A minibinder against the outer membrane chaperone Skp

The starting design is a 63-residue minibinder that lies against a helical stretch of Skp, an outer membrane chaperone from Alphaproteobacteria. All structures and binding changes described here are computed, not measured.

Target sequence: MEFNIPIPFAVLDVQVILRDAAAVKDIREQITKYGTKFEEEIEKERNEIRNANQELARQRTILSPEAFAGKRQQFEQRVVDVQKLVQQRQQELDVSRNEAMNTVNQAYMKIVSDIAAERNLALIVRKDQTAFSTPALDVTKEILDRLDKQLPKVKVAEPGKDAAKSKVAKPGKK

Starting binder sequence: MEELIKKFAQGRLGLKEKYVRFLLEITFDYLKTLYGASEEELEREFREAFKEYGAKPEKYFDD

The predicted pose of the binder on its target:
């Protein structure tokens, strides 16, 4: 039997949105491409450090203890610098990803609000917070369809190149 | 050596698995050169250090 009274509730499955939204897939693809460029940089560093380590090992048997200590310290600094580079690159990638995902979240939240207003919904809850809900309450596909139409792609800024993040503001009162 | 390994494990908990593996590789090569340590000894020490800080070492080492 079909109800003749409007149902003022809906449920949504956020995990389906995150998995299936075109914008999220597009962000993931761009992040993968930036990651590939970083992996090429890592491979170069790997080869250079491997060569430097082999040379250090050879020099250990030839140099005086004092001369070897200097070469060892130089190599240690090189290893530290690579460690810092890796941490910095991953942080930059995470920042770029998070900014792009924030754009998706803003569009998603607006669509949720629009659906609630259009249908006079009193409450929309996450499906994973319910013990049961009928398919008639589920607005996930409608949210997904609207999101894919309004925001099919989101540009992910190149990691470390965000023009706004380190800019000095114009002089003036804040 | 043991203190270096603990500092490494503590400092890398937020990195993606593949980057931790890369940093382990270059660090293992360095420690083998400096201390003459075997790969088995280093793996054992690093696994213990990751466990101490609550990480699952299996994700960084091939079993």
């Amino acid at each position: 039997m079909e109800f003749n009274i409007p149902i003022p509730f809906a449920v949504l499955d956020v995990q389906v949105i995150l998995r299936d939204a075109a914008a999220v897939k597009d962000i993931r693809e761009q992040i993968t491409k930036y990651g590939t460029k970083f992996e090429e940089e890592i491979e170069k560093e790997r080869n250079e450090i491997r060569n430097a380590n082999q040379e250090l090992a050879r020099q250990r048997t030839i140099l005086s203890p004092e001369a070897f200590a200097g070469k060892r310290q130089q190599f240690e600094q090189r290893v530290v610098d690579v460690q810092k580079l890796v941490q910095q690159r991953q942080q930059e990638l995470d920042v770029s990803r998070n900014e792009a995902m924030n754009t998706v979240n803003q569009a998603y939240m607006k669509i949720v609000s629009d659906i609630a207003a259009e249908r006079n919904l009193a409450l929309i809850v996450r499906k994973d917070q319910t013990a049961f809900s009928t398919p008639a309450l589920d607005v996930t596909k409608e949210i997904l369809d609207r999101l894919d139409k309004q925001l099919p792609k989101v540009k992910v800024a190149e990691p470390g190149k965000d023009a706004a993040k380190s800019k000095v503001a114009k002089p003036g009162k804040k | 050596m043991e203190e270096l390994i603990k500092k490494f494990a503590q400092g890398r908990l937020g990195l993606k698995e593949k980057y931790v593996r890369f940093l382990l590789e270059i660090t293992f090569d360095y420690l083998k050169t400096l201390y003459g340590a075997s790969e088995e000894e280093l793996e054992r020490e690093f696994r213990e250090a990751f466990k101490e800080y609550g990480a699952k070492p299996e994700k960084y080492f091939d079993d």

Helix 2 of the binder makes most of the contact. Its Y19, F22, I26 and Y30 meet a largely hydrophobic strip that includes target F38, I42, I49, F75, V82 and V86. Binder K18 forms a salt bridge with target E39, and binder E25 pairs with target R46 and R50. The preceding loop hydrogen-bonds to target Q90, and helix 1 reaches target Q83. All mutations are in the binder.

Trial 1. Y19->M/T33->Y changes both ends of helix 2. Y19 rests against target F38, I42, V86 and Q90. T33 touches target L56 and A57 and hydrogen-bonds to N53 and, through the backbone, R60. The short version for Y19->M/T33->Y: worse predicted binding. The variant cannot be placed reliably on the target, so the starting design remains the running best. Losing a ring at 19 or crowding the site at 33 could each be responsible.

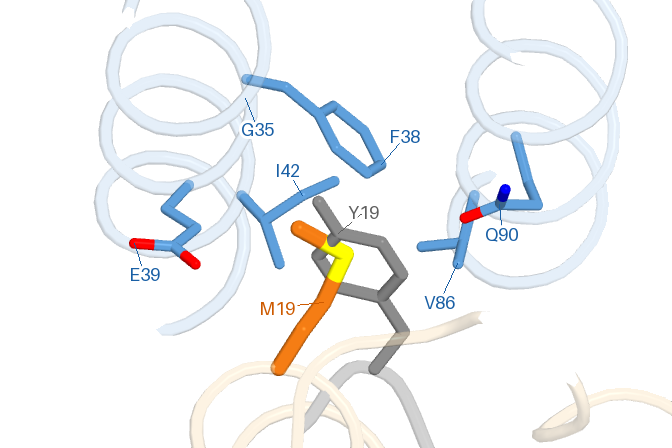
Y19->M near target F38, I42, V86 and Q90, with the old side chain in gray, the new one in orange and target residues in blue. Only one of the repeated predictions is pictured each time, with dashes for its possible hydrogen bonds; some don't hold up in repeat predictions, and the text doesn't count them.

Trial 2. K16->P replaces a loop residue whose backbone hydrogen-bonds to target Q90. It yields a binder that, compared to the running best, is predicted to grip the target far less firmly. No dependable bound structure emerges, and the mutation is dropped. Proline has no amide hydrogen and restricts the backbone, so it may remove the bond or distort the loop.

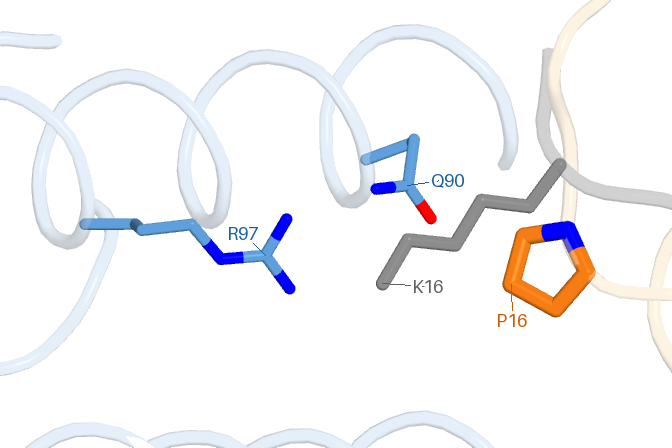
K16->P beside target Q90 and R97.

Trial 3. F8->L/L15->Y alters a helix 1 residue that grazes target Q83 and a loop residue that leans on target Q87. Binding-wise, the variant is predicted to be severely impaired. Its position on the target is uncertain, and neither mutation is kept. A smaller residue at 8 might loosen the binder's own packing, or a larger one at 15 might shift the loop.

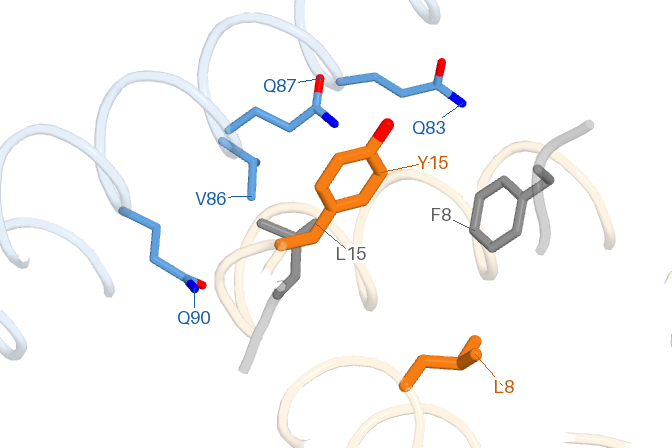
F8->L/L15->Y overlaid on the earlier design's pose, with target Q83, V86, Q87 and Q90.

Trial 4. F22->M/L23->F moves an aromatic ring one position along helix 2. F22 lies against target I42, R46, V82 and V86, while L23 touches target Q83. Predicted engagement of the target by this variant intensifies, and it becomes the running best. M22 retains target I42 and R46, and F23 covers target V82, Q83 and V86. The ring may fit the two valines better from its new position while flexible methionine fills the space alongside, though neither mutation can be credited alone.

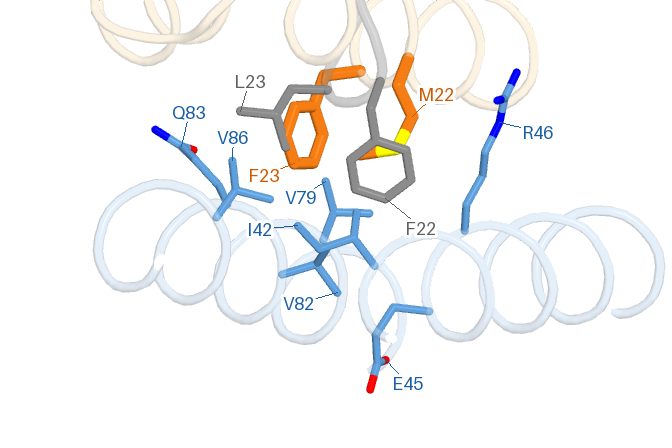
F22->M/L23->F among target I42, R46, V82, Q83 and V86.

Trial 5. L34->D puts a charge at the end of helix 2, where leucine contacts target F68 and R72 and makes a backbone hydrogen bond to target R60. The short version for L34->D: binding is expected to be much worse. The complex is too uncertain to assign contacts, and leucine stays. Despite the nearby arginines, this spot seems to need a nonpolar surface against the phenyl ring and the aliphatic part of target R72.

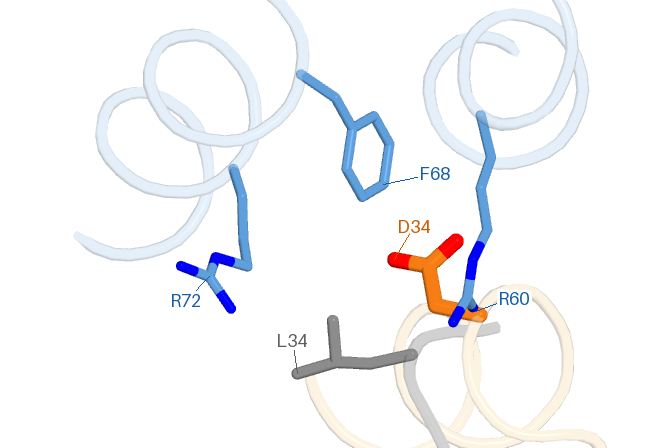
L34->D overlaid on the earlier design's pose, with target R60, F68 and R72.

Trial 6. F8->Y adds a hydroxyl to a helix 1 ring that has no consistent target contact in the running best. The resulting binder is predicted to grip the target more firmly, and the mutation is carried forward. Y8 now rests on target V79. Tyrosine keeps the aromatic bulk and tolerates partial exposure to water, which may help it settle at the edge of the hydrophobic strip.

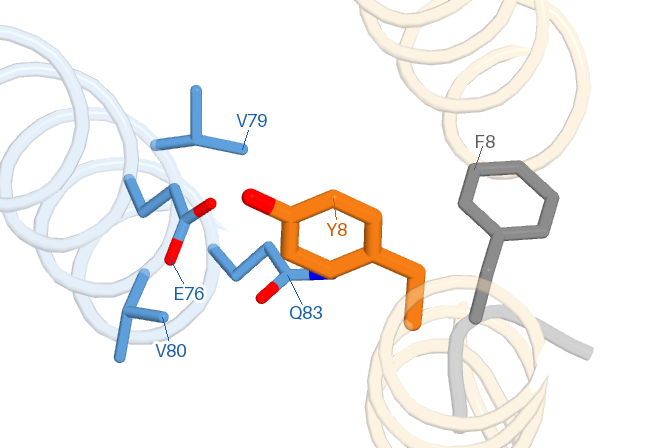
F8->Y near target E76, V79, V80 and Q83.

Trial 7. M22->E/T33->D places two acids on helix 2. M22 contacts target I42 and R46, while T33 touches target A57 and hydrogen-bonds to N53 and R60. Binding-wise, the variant is expected to be greatly impaired. It finds no convincing placement and is set aside. Each acid has a target arginine nearby, but the cost of stripping water from a carboxylate beside nonpolar residues may outweigh that attraction at either position.

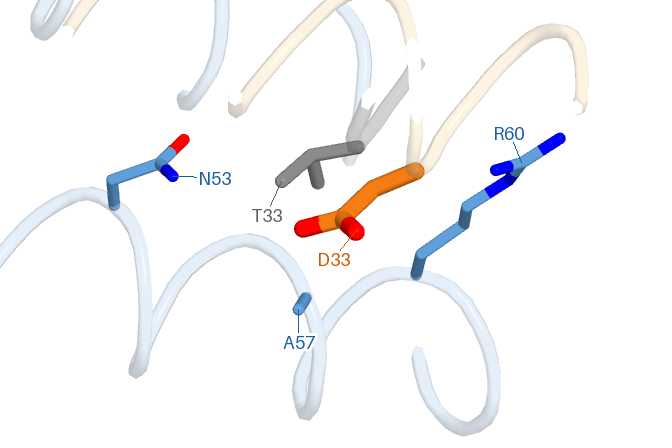
T33->D overlaid on the earlier design's pose, with target N53, A57 and R60.

Trial 8. Y30->F removes the hydroxyl from a helix 2 residue that sits against target L56, F75 and E76 and hydrogen-bonds to E76. Modelled engagement of the target wanes sharply. No reliable arrangement is found, and tyrosine is retained. Since the ring is preserved, the result points to the hydroxyl, and probably its bond to the target carboxylate, as an important anchor.

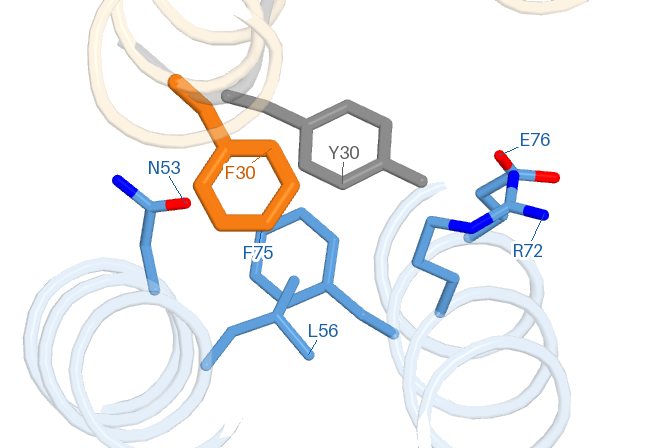
Y30->F overlaid on the earlier design's pose, with target L56, F75 and E76.

Trial 9. K16->A/F23->S shortens two side chains. Loop residue K16 touches target Q90 and bonds to it through the backbone, while F23 covers target V79, V82, Q83 and V86. The short version for K16->A/F23->S: binding is predicted to be far weaker. The variant lacks a well-defined bound position and is discarded. Alanine can still make backbone bonds, so a small polar serine facing the valines is the more plausible cause, although this trial does not separate them.

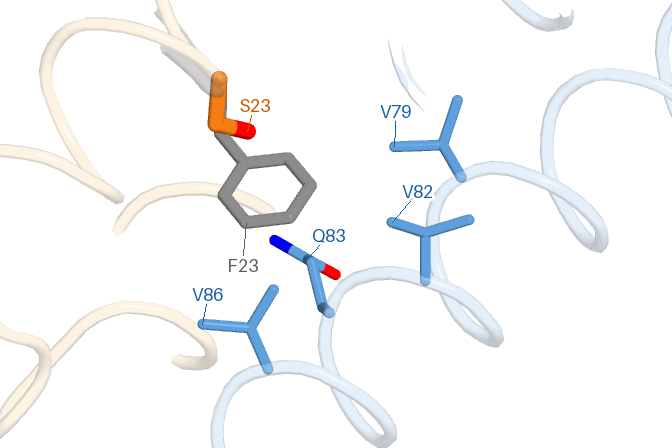
F23->S overlaid on the earlier design's pose, with target V79, V82, Q83 and V86.

Trial 10. R12->H/F23->A changes a helix 1 arginine that now only brushes target V79 and Q83, along with the ring covering the target's valine patch. It yields a binder expected to hold the target much less firmly than the running best. Its contacts cannot be read with confidence, and it is dropped. Alanine is nonpolar but probably too small to replace the ring. The histidine's share in the loss is unknown.

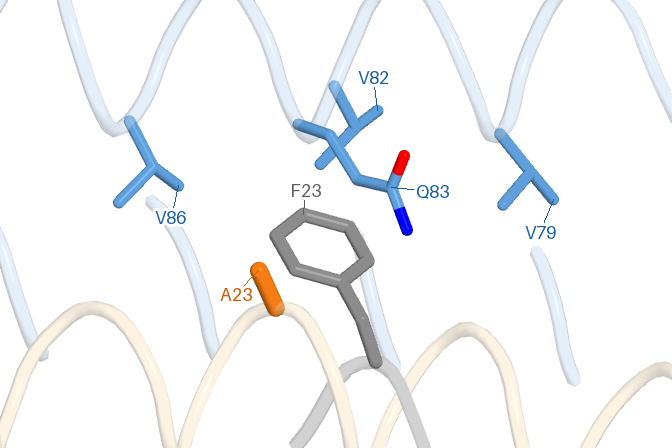
F23->A facing target V79, V82, Q83 and V86.

Trial 11. F23->N changes only the helix 2 residue lying over target V79, V82, Q83 and V86. Binding-wise, the F23->N variant is computed to be heavily impaired. No trustworthy complex results, so phenylalanine stays. A short polar amide is a poor partner for valines, and together with the serine and alanine variants this suggests that position 23 needs a large hydrophobic side chain.

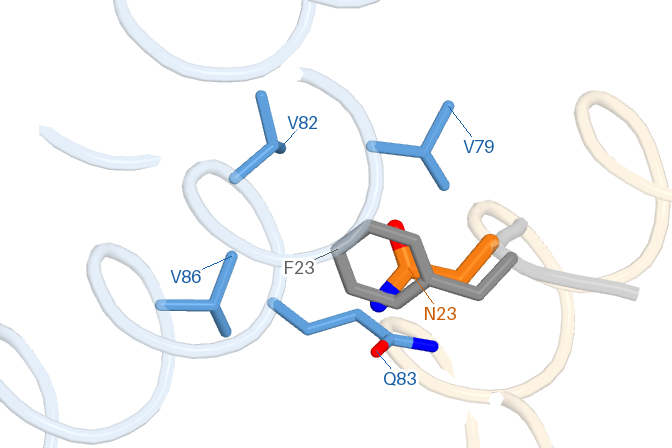
F23->N facing target V79, V82, Q83 and V86.

Trial 12. D29->Q/Y30->T alters neighbors on helix 2. D29 has a backbone hydrogen bond to target N53, and Y30 contacts target L56 and F75 while bonding to E76. Predicted engagement of the target falls steeply. The variant has no settled placement and is not kept. Threonine is probably too short to carry its hydroxyl to target E76 or fill the ring's space, though the mutation at 29 may also contribute.

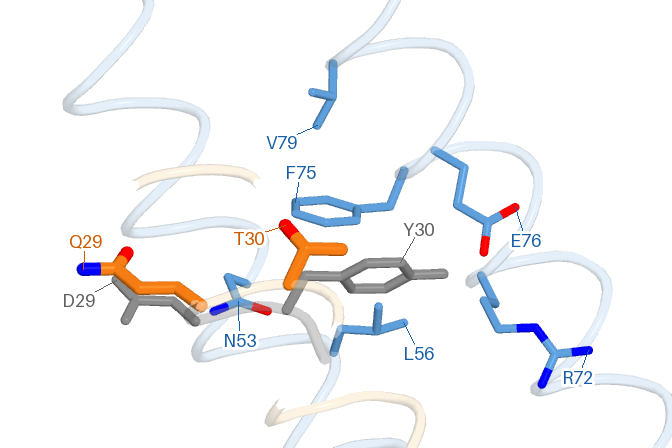
D29->Q/Y30->T near target N53, L56, F75 and E76.

Trial 13. G11->D adds an acidic side chain to helix 1, at a position with only glancing contact to target Q83 and Q87. The short version for G11->D: much poorer predicted binding. The bound structure is uncertain, and glycine remains. The contacts do not explain this result. One possibility is that the approach to the loop needs glycine's small size or backbone freedom.

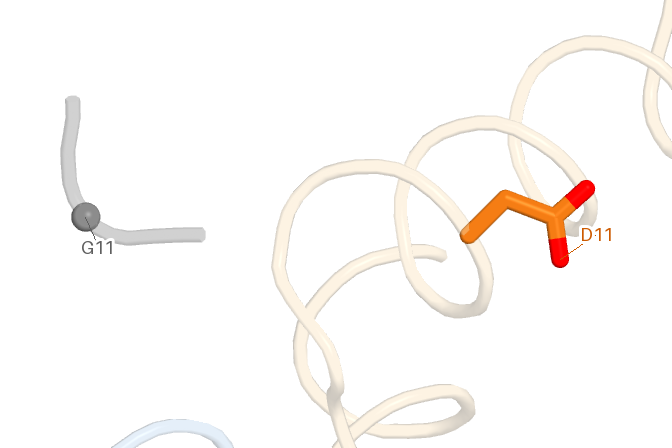
G11->D overlaid on the earlier design's pose, with no target residue close enough to be drawn.

Trial 14. Y19->V shrinks the helix 2 residue that nestles against target F38, I42 and V86. It yields a binder that, compared to the running best, has a far looser predicted grip. It cannot be positioned with confidence, and tyrosine is kept. Valine is hydrophobic but short and less suited to a helix. The earlier variant with methionine here also loses ground, which is consistent with a need for a broad aromatic surface.

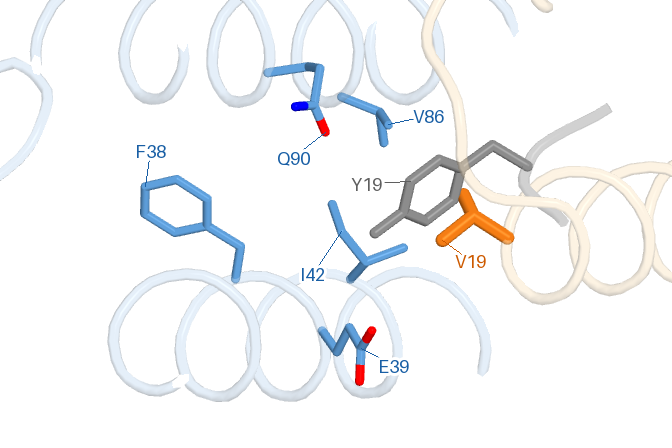
Y19->V near target F38, I42, V86 and Q90.

Trial 15. D29->T replaces the helix 2 aspartate whose contact with the target is a backbone hydrogen bond to N53. Binding-wise, the variant is predicted to be badly impaired. No clear binding mode appears, and aspartate stays. Threonine could in principle make the same backbone bond, so the contacts leave the loss unexplained. Its branched side chain may disturb the helix, or the negative charge may matter.

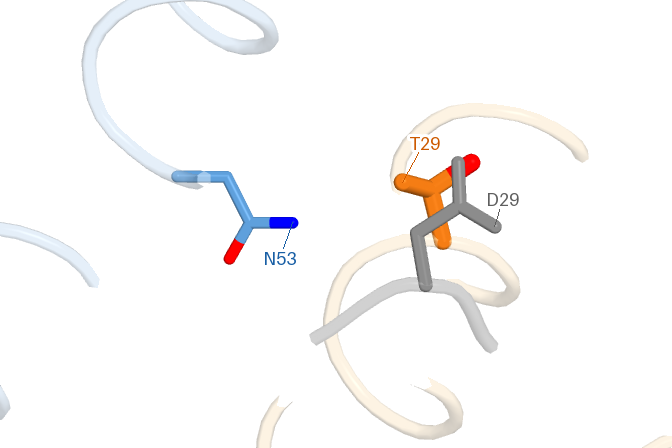
D29->T beside target N53.

Trial 16. R12->M removes the charge from a helix 1 residue that skims target V79 and Q83. Computed engagement of the target by the R12->M variant intensifies, making it the running best. M12 itself only grazes target Q83, but binder Y8 gains a backbone hydrogen bond to that glutamine and binder Y30 gains contact with target N53. The benefit therefore looks indirect, perhaps because an uncharged, flexible side chain lets the helices seat more closely.

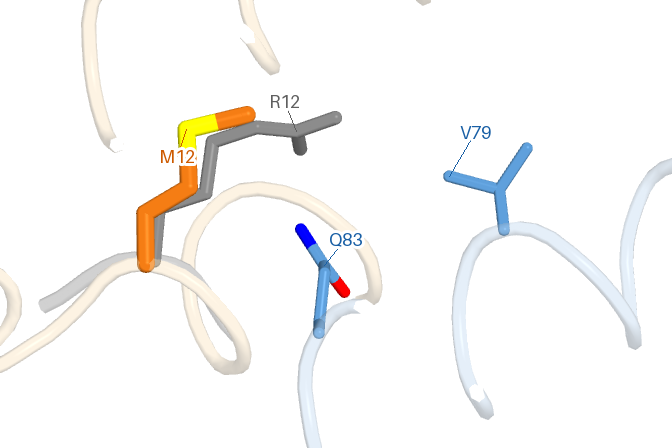
R12->M near target V79 and Q83.

Trial 17. K16->H puts an imidazole ring on the loop residue whose backbone bonds to target Q90. The short version for K16->H: no real change is predicted. The running best keeps its lysine. H16 makes the same hydrogen bond, which suggests that backbone geometry matters more here than lysine's charge or length.

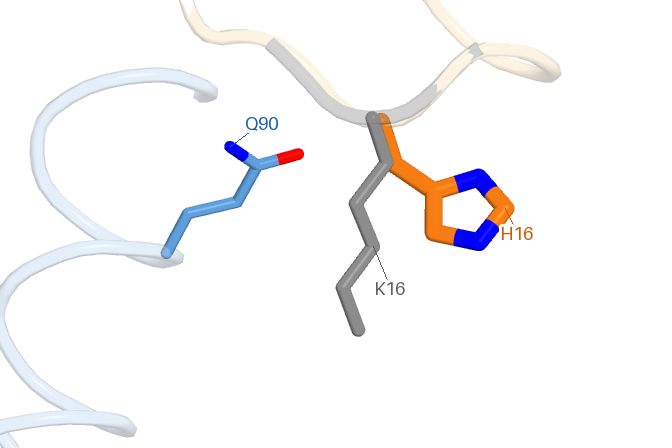
K16->H beside target Q90.

Trial 18. L15->Y/K16->N changes adjacent loop residues. L15 lies against target V86 and Q87, and K16 holds the backbone bond to target Q90. The pair yields a binder predicted to grip less firmly than the running best, and it is not adopted. Y15 keeps leucine's contacts, touches target Q83 and bonds to its backbone, but N16 hardly reaches target Q90. Binder K18, E25 and I26 gain contacts with target E39, R50 and V79 respectively, while binder L4, K7 and Y8 lose theirs with target E76, V80 and V79. The altered loop may tilt the binder, giving up more at position 16 and along helix 1 than it gains elsewhere.

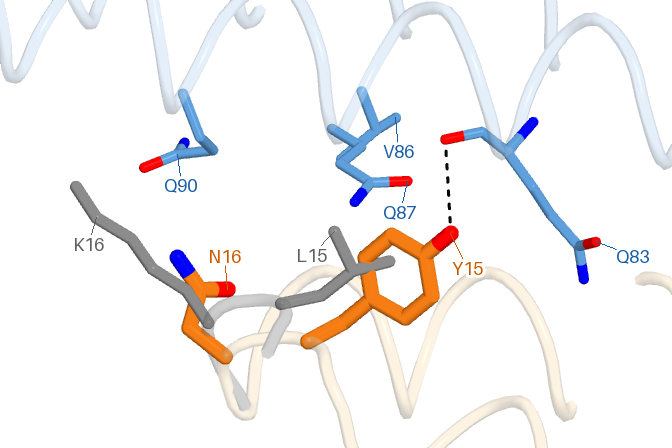
L15->Y/K16->N near target Q83, V86, Q87 and Q90.

The best design overall is the one from trial 16. It carries F8->Y/R12->M/F22->M/L23->F and is predicted to bind far better than the starting design, with a confidently modelled interface.

Final binder sequence: MEELIKKYAQGMLGLKEKYVRMFLEITFDYLKTLYGASEEELEREFREAFKEYGAKPEKYFDD

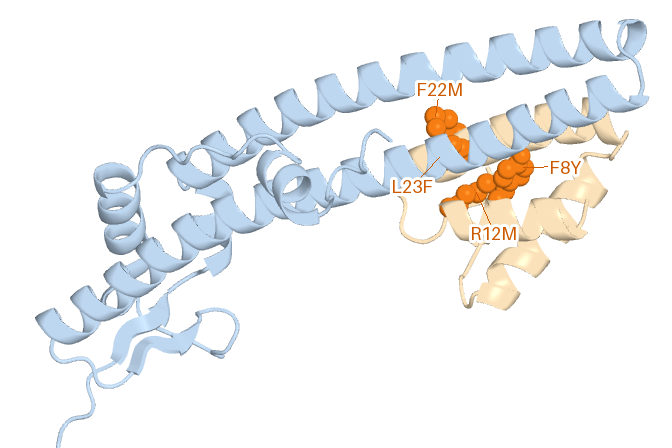
The whole final complex, with the target in pale blue, the binder in pale orange and the side chains that differ from the start as orange spheres.

The predictions favor a binder that lays large hydrophobic side chains along the target's helices. On helix 2, this means an aromatic Y19 against target F38, I42 and V86, and M22 paired with F23 so that the ring covers target V82 and V86. Further along, I26 meets target I49, and a nonpolar L34 meets target F68 and R72. Position 30 favors tyrosine, whose hydroxyl can bond to target E76. On helix 1, the preferences are tyrosine at 8, against target V79 and V80, and methionine over arginine at 12.

Polar contacts frame this core. The loop backbone at 14 and 16 bonds to target Q90, with lysine or histidine serving about equally at 16. Binder K18 and E25 form salt bridges with target E39 and R46, although no trial tests them.

The predictions argue against small or polar residues at 23, valine at 19, loss of the hydroxyl at 30, proline at 16 and aspartate at 34. Variants with tyrosine at 15, or acids at 22 and 33, also fare worse, though these appear only in double mutations. Binder G11 and D29 are best left alone, since replacing either is predicted to be costly despite how little they touch the target.